Tuning a minibinder against a MarR family regulator

The target was a MarR family transcriptional regulator from Lactobacillaceae: MNKDEHLYDELCLSIYNTNRYFHHLYGYVLEKYDLSYLQYMSLLIIYKQNSVKLMDIGAELELSSNTLTPVIEKLVNKSWIIKVQSSQDRRVKVLKMSDQKVTTFERILYEIRIMRDNLIHQSGRPIEEVLRENQALNQVLKKMIQEKKRYEDEL

The starting design was a 76-residue minibinder: MMSREELLEALLEMLQNAKGRMSAEDFVRSVKRYARENGLRPGRMREDDVEELLAIAFDRGDEDALAMVVDFYFNQ

This is the structural model for those sequences.
Amino acid sequence: MNKDEHLYDELCLSIYNTNRYFHHLYGYVLEKYDLSYLQYMSLLIIYKQNSVKLMDIGAELELSSNTLTPVIEKLVNKSWIIKVQSSQDRRVKVLKMSDQKVTTFERILYEIRIMRDNLIHQSGRPIEEVLRENQALNQVLKKMIQEKKRYEDEL
Amino acid sequence: MMSREELLEALLEMLQNAKGRMSAEDFVRSVKRYARENGLRPGRMREDDVEELLAIAFDRGDEDALAMVVDFYFNQ
């Protein structure tokens, strides 16, 4: 047995807990604004791209439109976003952040940034390196999943 | 009183049984009813997170999403 085998088990457990701890920590900020984590991630995508289709949010989060539709409707009902006709294709509706909420959302981003800066200061690790290593791992994992799905479809 | 481990095991079984035969909305409703019948409720501000994680678990078959749901029911 390769002595690195225990390290892979520890890596899997560590990544599992890291994801749960981020959700918990973001919750301290988001609760004050009555936002779920997925509602926040949806708003972030809309904010960064100024306007997007529901399907574009789904593609980025790897979630179906059926899963996201209730999330988006809650954000509309909370006046965080509005649906408008696309200037490129009037049959298509896009999602934009409500003008009245932009400043509030930027305040949320600021509070989350403070929390992340504390993480970096306490850990001493460059955030760019951490992100790069995680993205590289995710690319390989995603490719392996896609290859397994293709194989199952051929059977 | 239902334990964390018991809830997780029940949710995994419910997800497996829902595969291919139930809508996400029906699955979410079933899990919430099951938890309530066993005396468990998430905090008010966390209900959207629970519903959305259950929908993710249904959409992807994501067991980690179920573990996070359990965290919300036990106020973590």

Every structure and binding outcome here was predicted by computation, and none was measured in an experiment.

The first mutant was R46I+M68Y, and it was predicted to bind far more weakly than its parent, the starting design. In that parent, Arg46 had grazed the target's His24, Gly27 and Glu31, while Met68, on the binder's fourth helix, lay against target Arg20 and His23. Tyrosine may have been too bulky there, but the mutant could not be placed reliably and neither substitution could be singled out. Both were dropped.

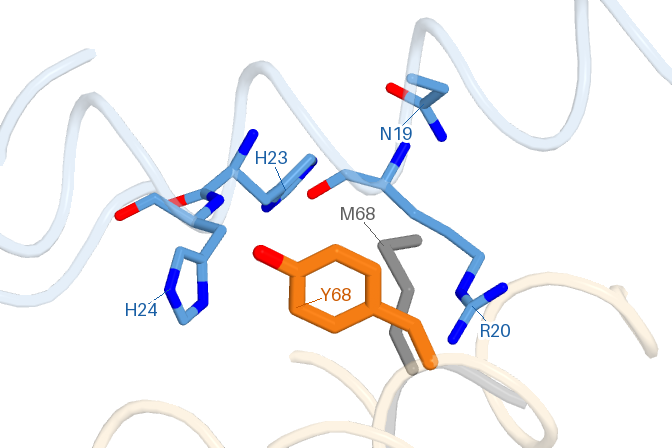
M68Y laid onto the parent's pose, with the old side chain in gray, the new one in orange, and target Asn19, Arg20, His23 and His24 in blue. Only one of the repeated predictions is pictured each time, with dashes for its possible hydrogen bonds; only those that persist from model to model count as bonds in the text.

Here's what R4Q+A55Q did: it lowered predicted affinity. The binder's Arg4 had been close to the target's Arg20, so removing its positive charge might have eased a repulsion. Ala55, on the binder's third helix, had only brushed target Thr67. With no dependable structure for the mutant, the cause remained unclear, and the parent was kept.

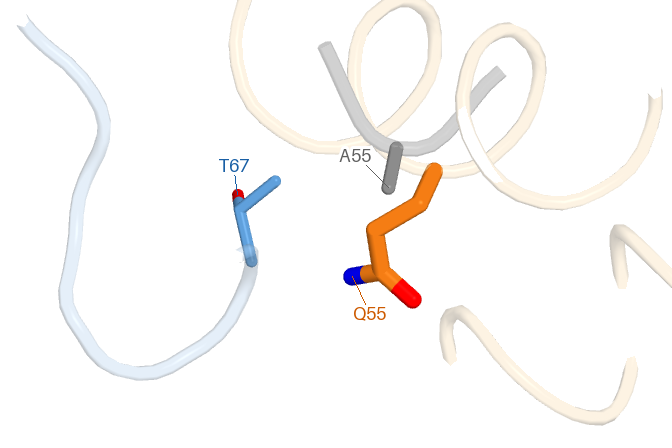
A55Q beside target Thr67.

With M45Y+R46S in place, modelled binding was about the same. The binder's loop residue Met45 had rested on target Asp34, whereas tyrosine just reached target Glu31, and serine at 46 found no lasting partner. Elsewhere, binder Glu52 gained a salt bridge to target Lys74, and binder Asp59 lost its hydrogen bond to the backbone of target Ser64. These shifts may have offset one another. The mutant was not carried forward.

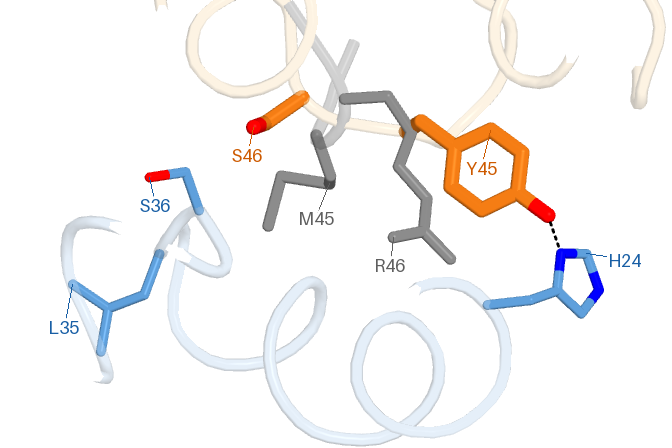
M45Y+R46S near target His24, Leu35 and Ser36, with the parent laid onto the mutant's pose.

A24I+D59E was predicted to strengthen binding. On the third helix, Glu59 kept the hydrogen bonds that aspartate had made to the target's Ser64 and Thr67, and its longer side chain also settled against target Leu63 and Ser64. On the second helix, Ile24 came within light contact of target Asn66 and Thr67, where alanine had touched nothing consistently. Either extension could have helped, and this mutant became the parent.

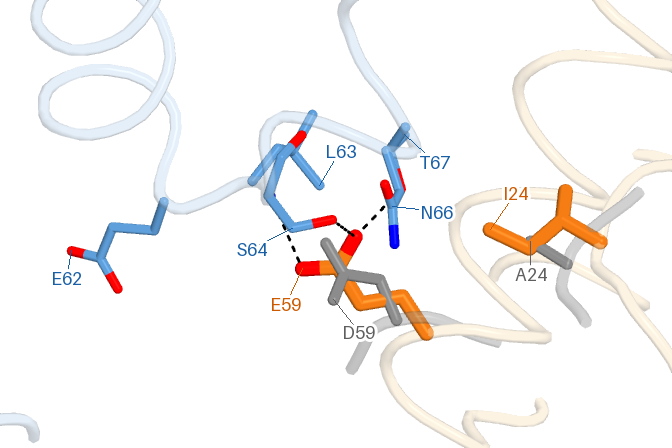
A24I+D59E with target Glu62, Leu63, Ser64, Asn66 and Thr67.

E52D, made on its own, raised predicted affinity. The binder's Glu52 had hydrogen bonded to target Ser36 and Gln39 and leaned on target Leu38 and Val71. Aspartate retained only the Ser36 bond and the Leu38 contact, so added contacts did not explain the gain, especially as binder Arg4 was again close to the like-charged target Arg20. Perhaps the shorter acid fitted with less strain. The substitution was kept.

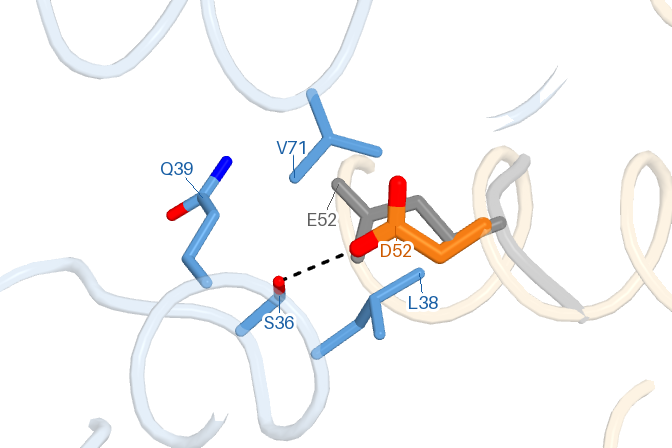
E52D among target Ser36, Leu38, Gln39 and Val71.

With M45S+M68L+F72Y, the binder was expected to hold the target better. Ser45 lay against target Glu31 and Leu68 against target Arg20 and His23, as the parent's methionines had. Tyr72 only skimmed target His23 and His24, where phenylalanine had rested on His23. The clearest gains were nearby: binder Arg46 hydrogen bonded to the backbone of target Leu35, and binder Asp71 to target His24, although binder Asp49 left target His23. No single substitution could take the credit, and all three entered the parent.

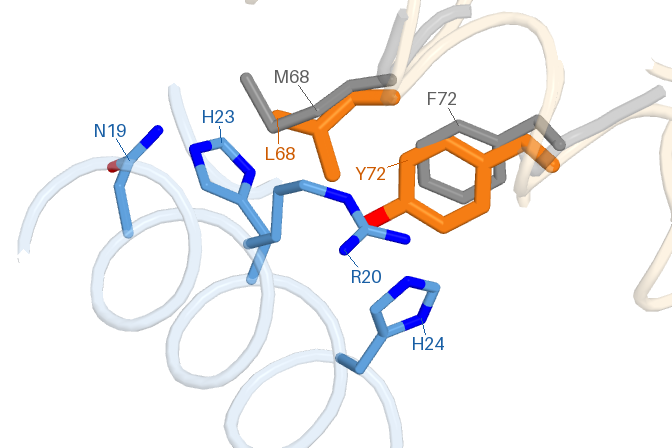
M68L+F72Y facing target Asn19, Arg20, His23 and His24.

The prediction for E51L+A55I+E59H was much weaker binding. Leucine at 51 gave up a salt bridge to target Lys74. Histidine at 59 lay against target Asn66 without the former hydrogen bonds to Ser64 and Thr67, while isoleucine at 55 pressed on target Thr67 and Pro70. The binder's Arg60 also lost its bonds to the backbone of target Leu61 and Glu62. The new packing apparently could not replace those polar interactions, and the parent stood.

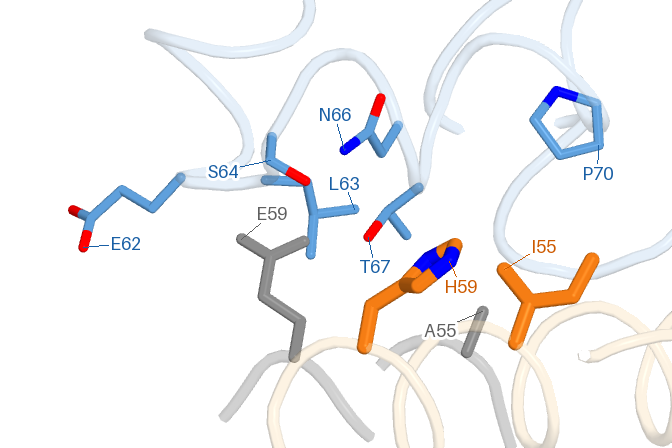
A55I+E59H with target Leu63, Ser64, Asn66, Thr67 and Pro70.

Here's what came of L53M+E59A: computed affinity stayed about the same. Alanine at 59 lost the hydrogen bonds to target Ser64 and Thr67, while methionine at 53 sat more fully against target His23 than leucine had. Binder Tyr72 gained a hydrogen bond to that histidine, and binder Asn75 replaced Asp71 against target His24. Either these changes compensated, or Glu59 mattered less than its contacts suggested. The parent was retained.

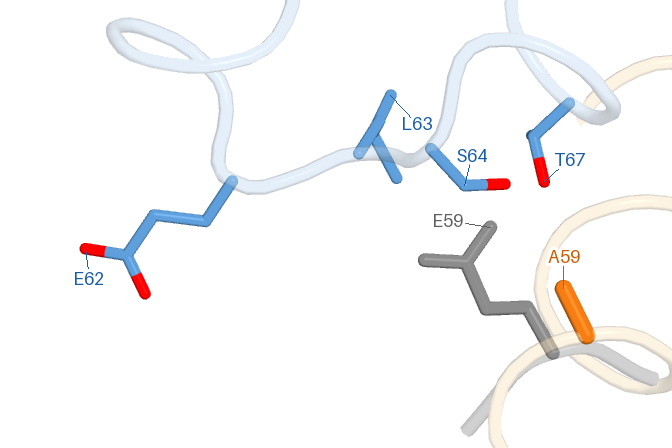
E59A beside target Glu62, Leu63, Ser64 and Thr67.

Carrying I24Y+D49S, the binder was modelled as binding far worse. Its Asp49 had nestled against target Ser36 and hydrogen bonded to the backbone of Tyr37, but serine hardly reached either. A carboxylate is a good partner for a backbone amide, so that loss was a plausible cause. However, tyrosine at 24 also shifted that position's contact from target Asn66 to Pro70 and may have contributed. Neither substitution was kept.

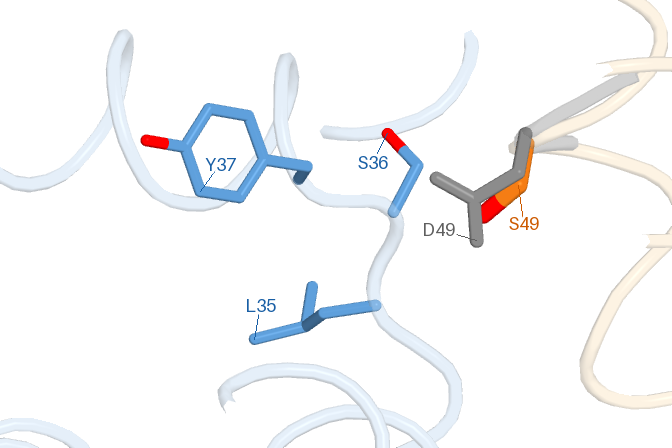
D49S next to target Leu35, Ser36 and Tyr37.

L53E+L54A was predicted to tighten binding, though the direct contacts did not show why. Glu53 grazed target His23 just as leucine had, and position 54 had no stable target contact before or after. The effect may have been indirect: binder Tyr72 gained a hydrogen bond to target His23, binder Arg46 settled on target Glu31, and binder Ile24 moved from target Asn66 to Thr67, while binder Asp71 let go of target His24. This mutant became the parent.

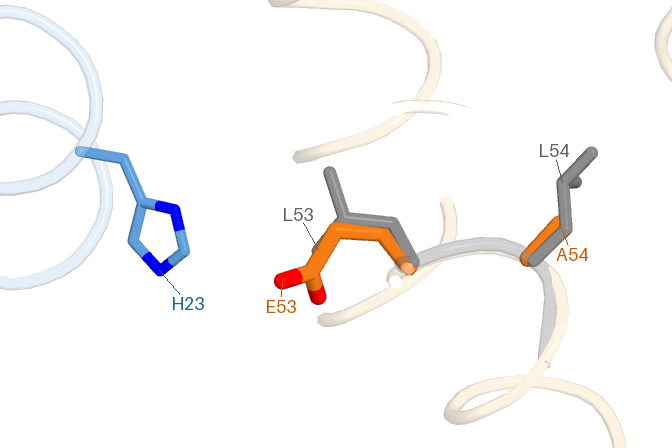
L53E+L54A with target His23.

The effect of S45N+D48R was a large drop in predicted affinity. The binder's Asp48 had formed salt bridges with target Lys74 and Lys78 and a hydrogen bond with Gln39. Arginine paired with target Asp34 instead and brought a positive charge near Lys78. Asparagine at 45 added a bond to the backbone of target Glu31, so the charge reversal seemed the likelier culprit. Both were discarded.

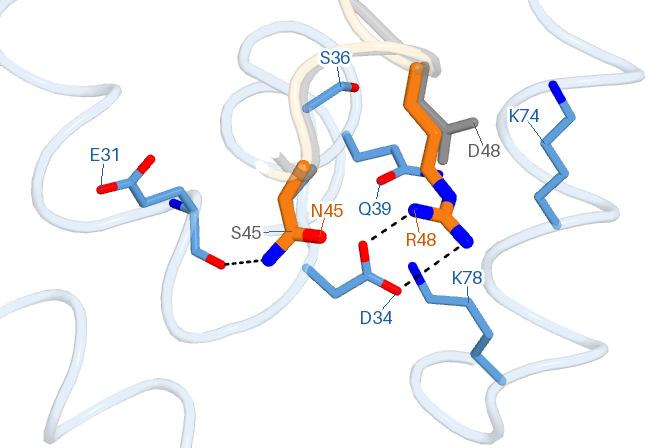
S45N+D48R among target Glu31, Asp34, Gln39, Lys74 and Lys78.

With R44P+R46L in place, expected binding was worse. Leucine could not reproduce the hydrogen bond from binder Arg46 to the backbone of target Leu35, and it also lost the contact with target Glu31. Proline at 44 gave up a faint contact with the same glutamate and may have constrained the binder's loop. Either change could have been responsible, and the parent stayed.

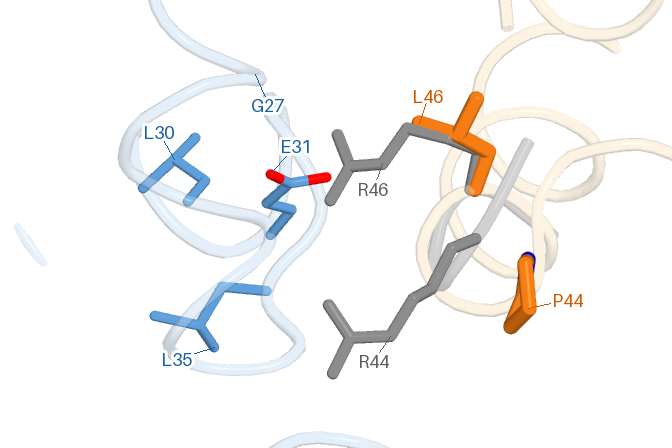
R44P+R46L near target Gly27, Leu30, Glu31 and Leu35.

A55E was predicted to weaken binding and was not kept. Alanine had lightly touched target Thr67, whereas glutamate reached target Pro70, a nonpolar ring with little to offer a charge. Binder Asp52 gained a salt bridge to target Lys74 as binder Asp48 lost its own, and binder Ile24 came away from Thr67. The larger side chain may have nudged the third helix out of its preferred seat.

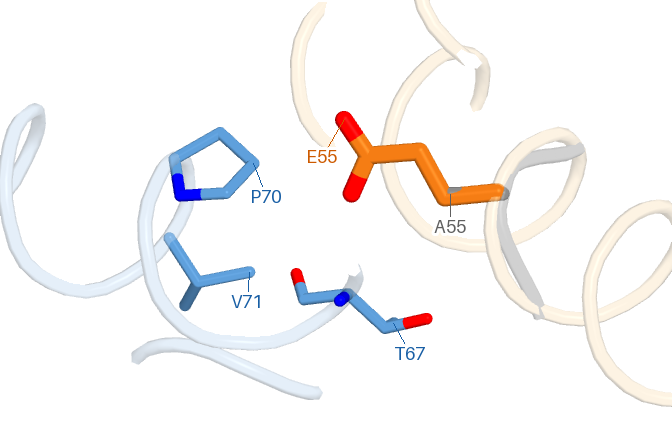
A55E beside target Thr67, Pro70 and Val71.

Here's what D52N+E59I did: it sharply lowered computed affinity. Both substitutions removed acids from the third helix, one hydrogen bonded to target Ser36 and the other to target Ser64 and Thr67. No trustworthy arrangement of the complex emerged, so the new contacts were unknown. Since alanine had been tolerated at 59 alongside L53M, lost charge at that position seemed an incomplete explanation. The parent was unchanged.

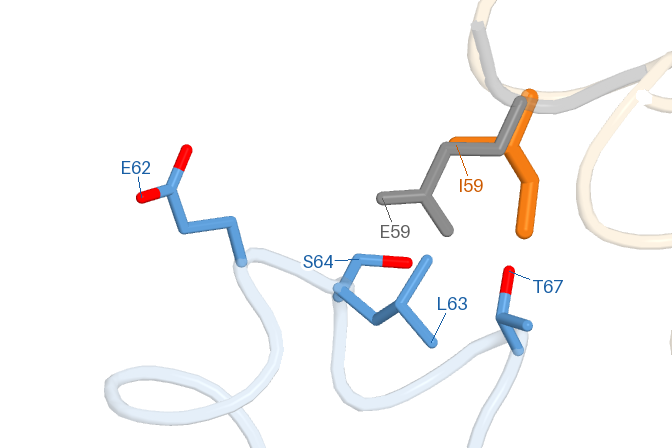
E59I laid onto the parent's pose, with target Glu62, Leu63, Ser64 and Thr67.

With D49E alone, the binder was predicted to bind far worse. Glutamate preserved the charge, the contact with target Ser36 and the bond to the backbone of target Tyr37. Yet binder Arg46 lost its hold on target Glu31 and Leu35, and the salt bridge to target Lys74 passed from binder Asp48 to Asp52. Keeping the same bond with a longer side chain probably displaced its neighbours. Aspartate stayed.

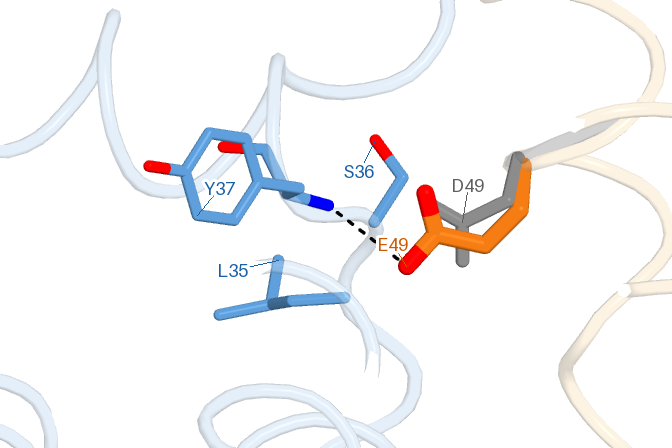
D49E with target Leu35, Ser36 and Tyr37.

The prediction for E59Y+N75L was weaker binding. Tyrosine at 59 still lay against target Leu63 and Ser64 but lacked the hydrogen bonds to Ser64 and Thr67, and binder Ile24 lost contact with that threonine. Near the binder's end, Leu75 rested on target His24 as asparagine had. That pointed toward the bulky ring at 59 without isolating it, and the mutant was set aside.

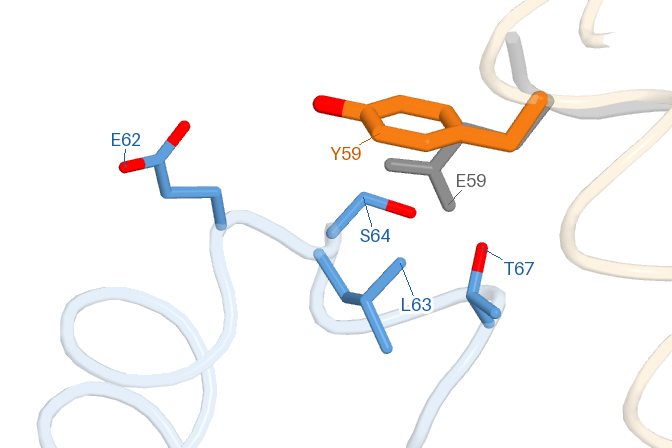
E59Y beside target Glu62, Leu63, Ser64 and Thr67.

D48S+D52S lowered predicted affinity by a wide margin and was dropped. In the parent, Asp48 had engaged the target's Gln39, Lys74 and Lys78, and Asp52 its Ser36 and Leu38. Serine can hydrogen bond, but it is shorter and has no charge to attract lysines. That offered a reasonable explanation, although the mutant's placement was too uncertain to check it.

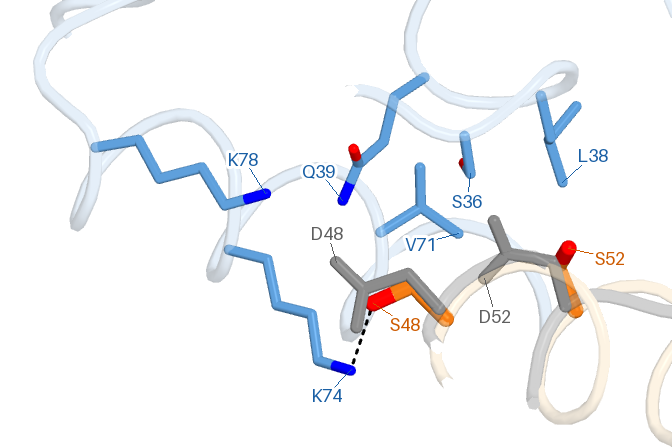
D48S+D52S among target Ser36, Leu38, Gln39, Val71, Lys74 and Lys78.

With I24V+S45V+E59K in place, modelled binding was far worse. The shorter valine at 24 no longer held contact with target Thr67, while valine at 45 stayed against target Glu31. Lysine at 59 reversed the charge and traded the hydrogen bonds to target Ser64 and Thr67 for glancing contacts with Asn66 and Thr67. The changes at 24 and 59 may together have loosened this patch, and the parent was kept.

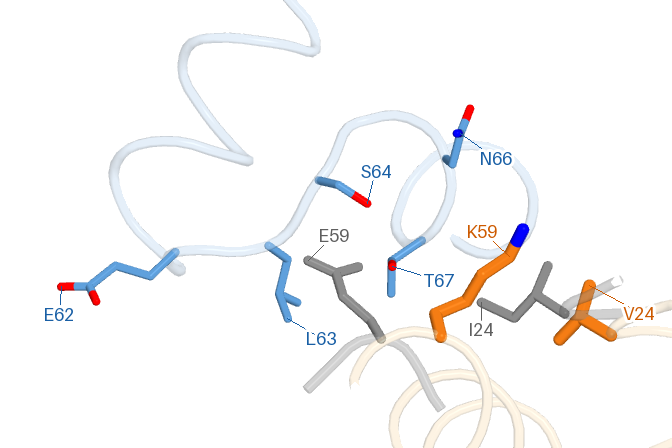
I24V+E59K with target Glu62, Leu63, Ser64, Asn66 and Thr67.

The best design was therefore the parent established by L53E+L54A. It carried A24I+M45S+E52D+L53E+L54A+D59E+M68L+F72Y and was predicted to bind far better than the starting design, with a confidently modelled interface.

Its sequence was: MMSREELLEALLEMLQNAKGRMSIEDFVRSVKRYARENGLRPGRSREDDVEDEAAIAFERGDEDALALVVDYYFNQ

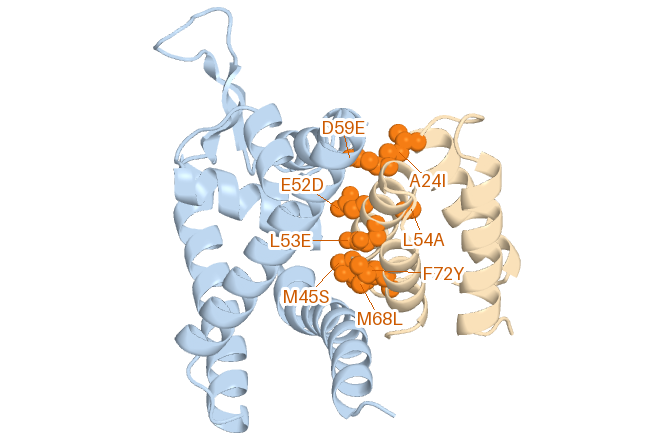
The final complex, with the target in pale blue, the binder in pale orange, and side chains that differ from the start as orange spheres.

Overall, the predictions favored an acidic third helix on the binder, with side chains of particular lengths. Aspartate suited position 48, facing target Gln39, Lys74 and Lys78, position 49, at the backbone of target Tyr37, and position 52, beside target Ser36 and Leu38. At 49 and 52, single substitutions showed a preference for aspartate over glutamate. Glutamate at 51 supplied a salt bridge to target Lys74, and at 59 it reached target Ser64 and Thr67, although alanine there was tolerated in one combination.

Around those acids, the favored binder had Arg46 and Arg60 bonding to the target's backbone, a small Ala55, and Ile24 and Ile56 against target Thr67 and Leu63, respectively. Its fourth helix covered target Tyr16 and set Leu68, Asp71 and Tyr72 along target Arg20 and His23, though none of these three was tested alone. The predictions argued against lengthening the acids at 49 and 52 or placing glutamate at 55. With less certainty, because the substitutions came in groups, they also disfavored other large residues at 55, removing or reversing the negative charges at 48, 49, 51 and 52, aliphatic residues at 46, tyrosine at 68, and bulky or positive residues at 59.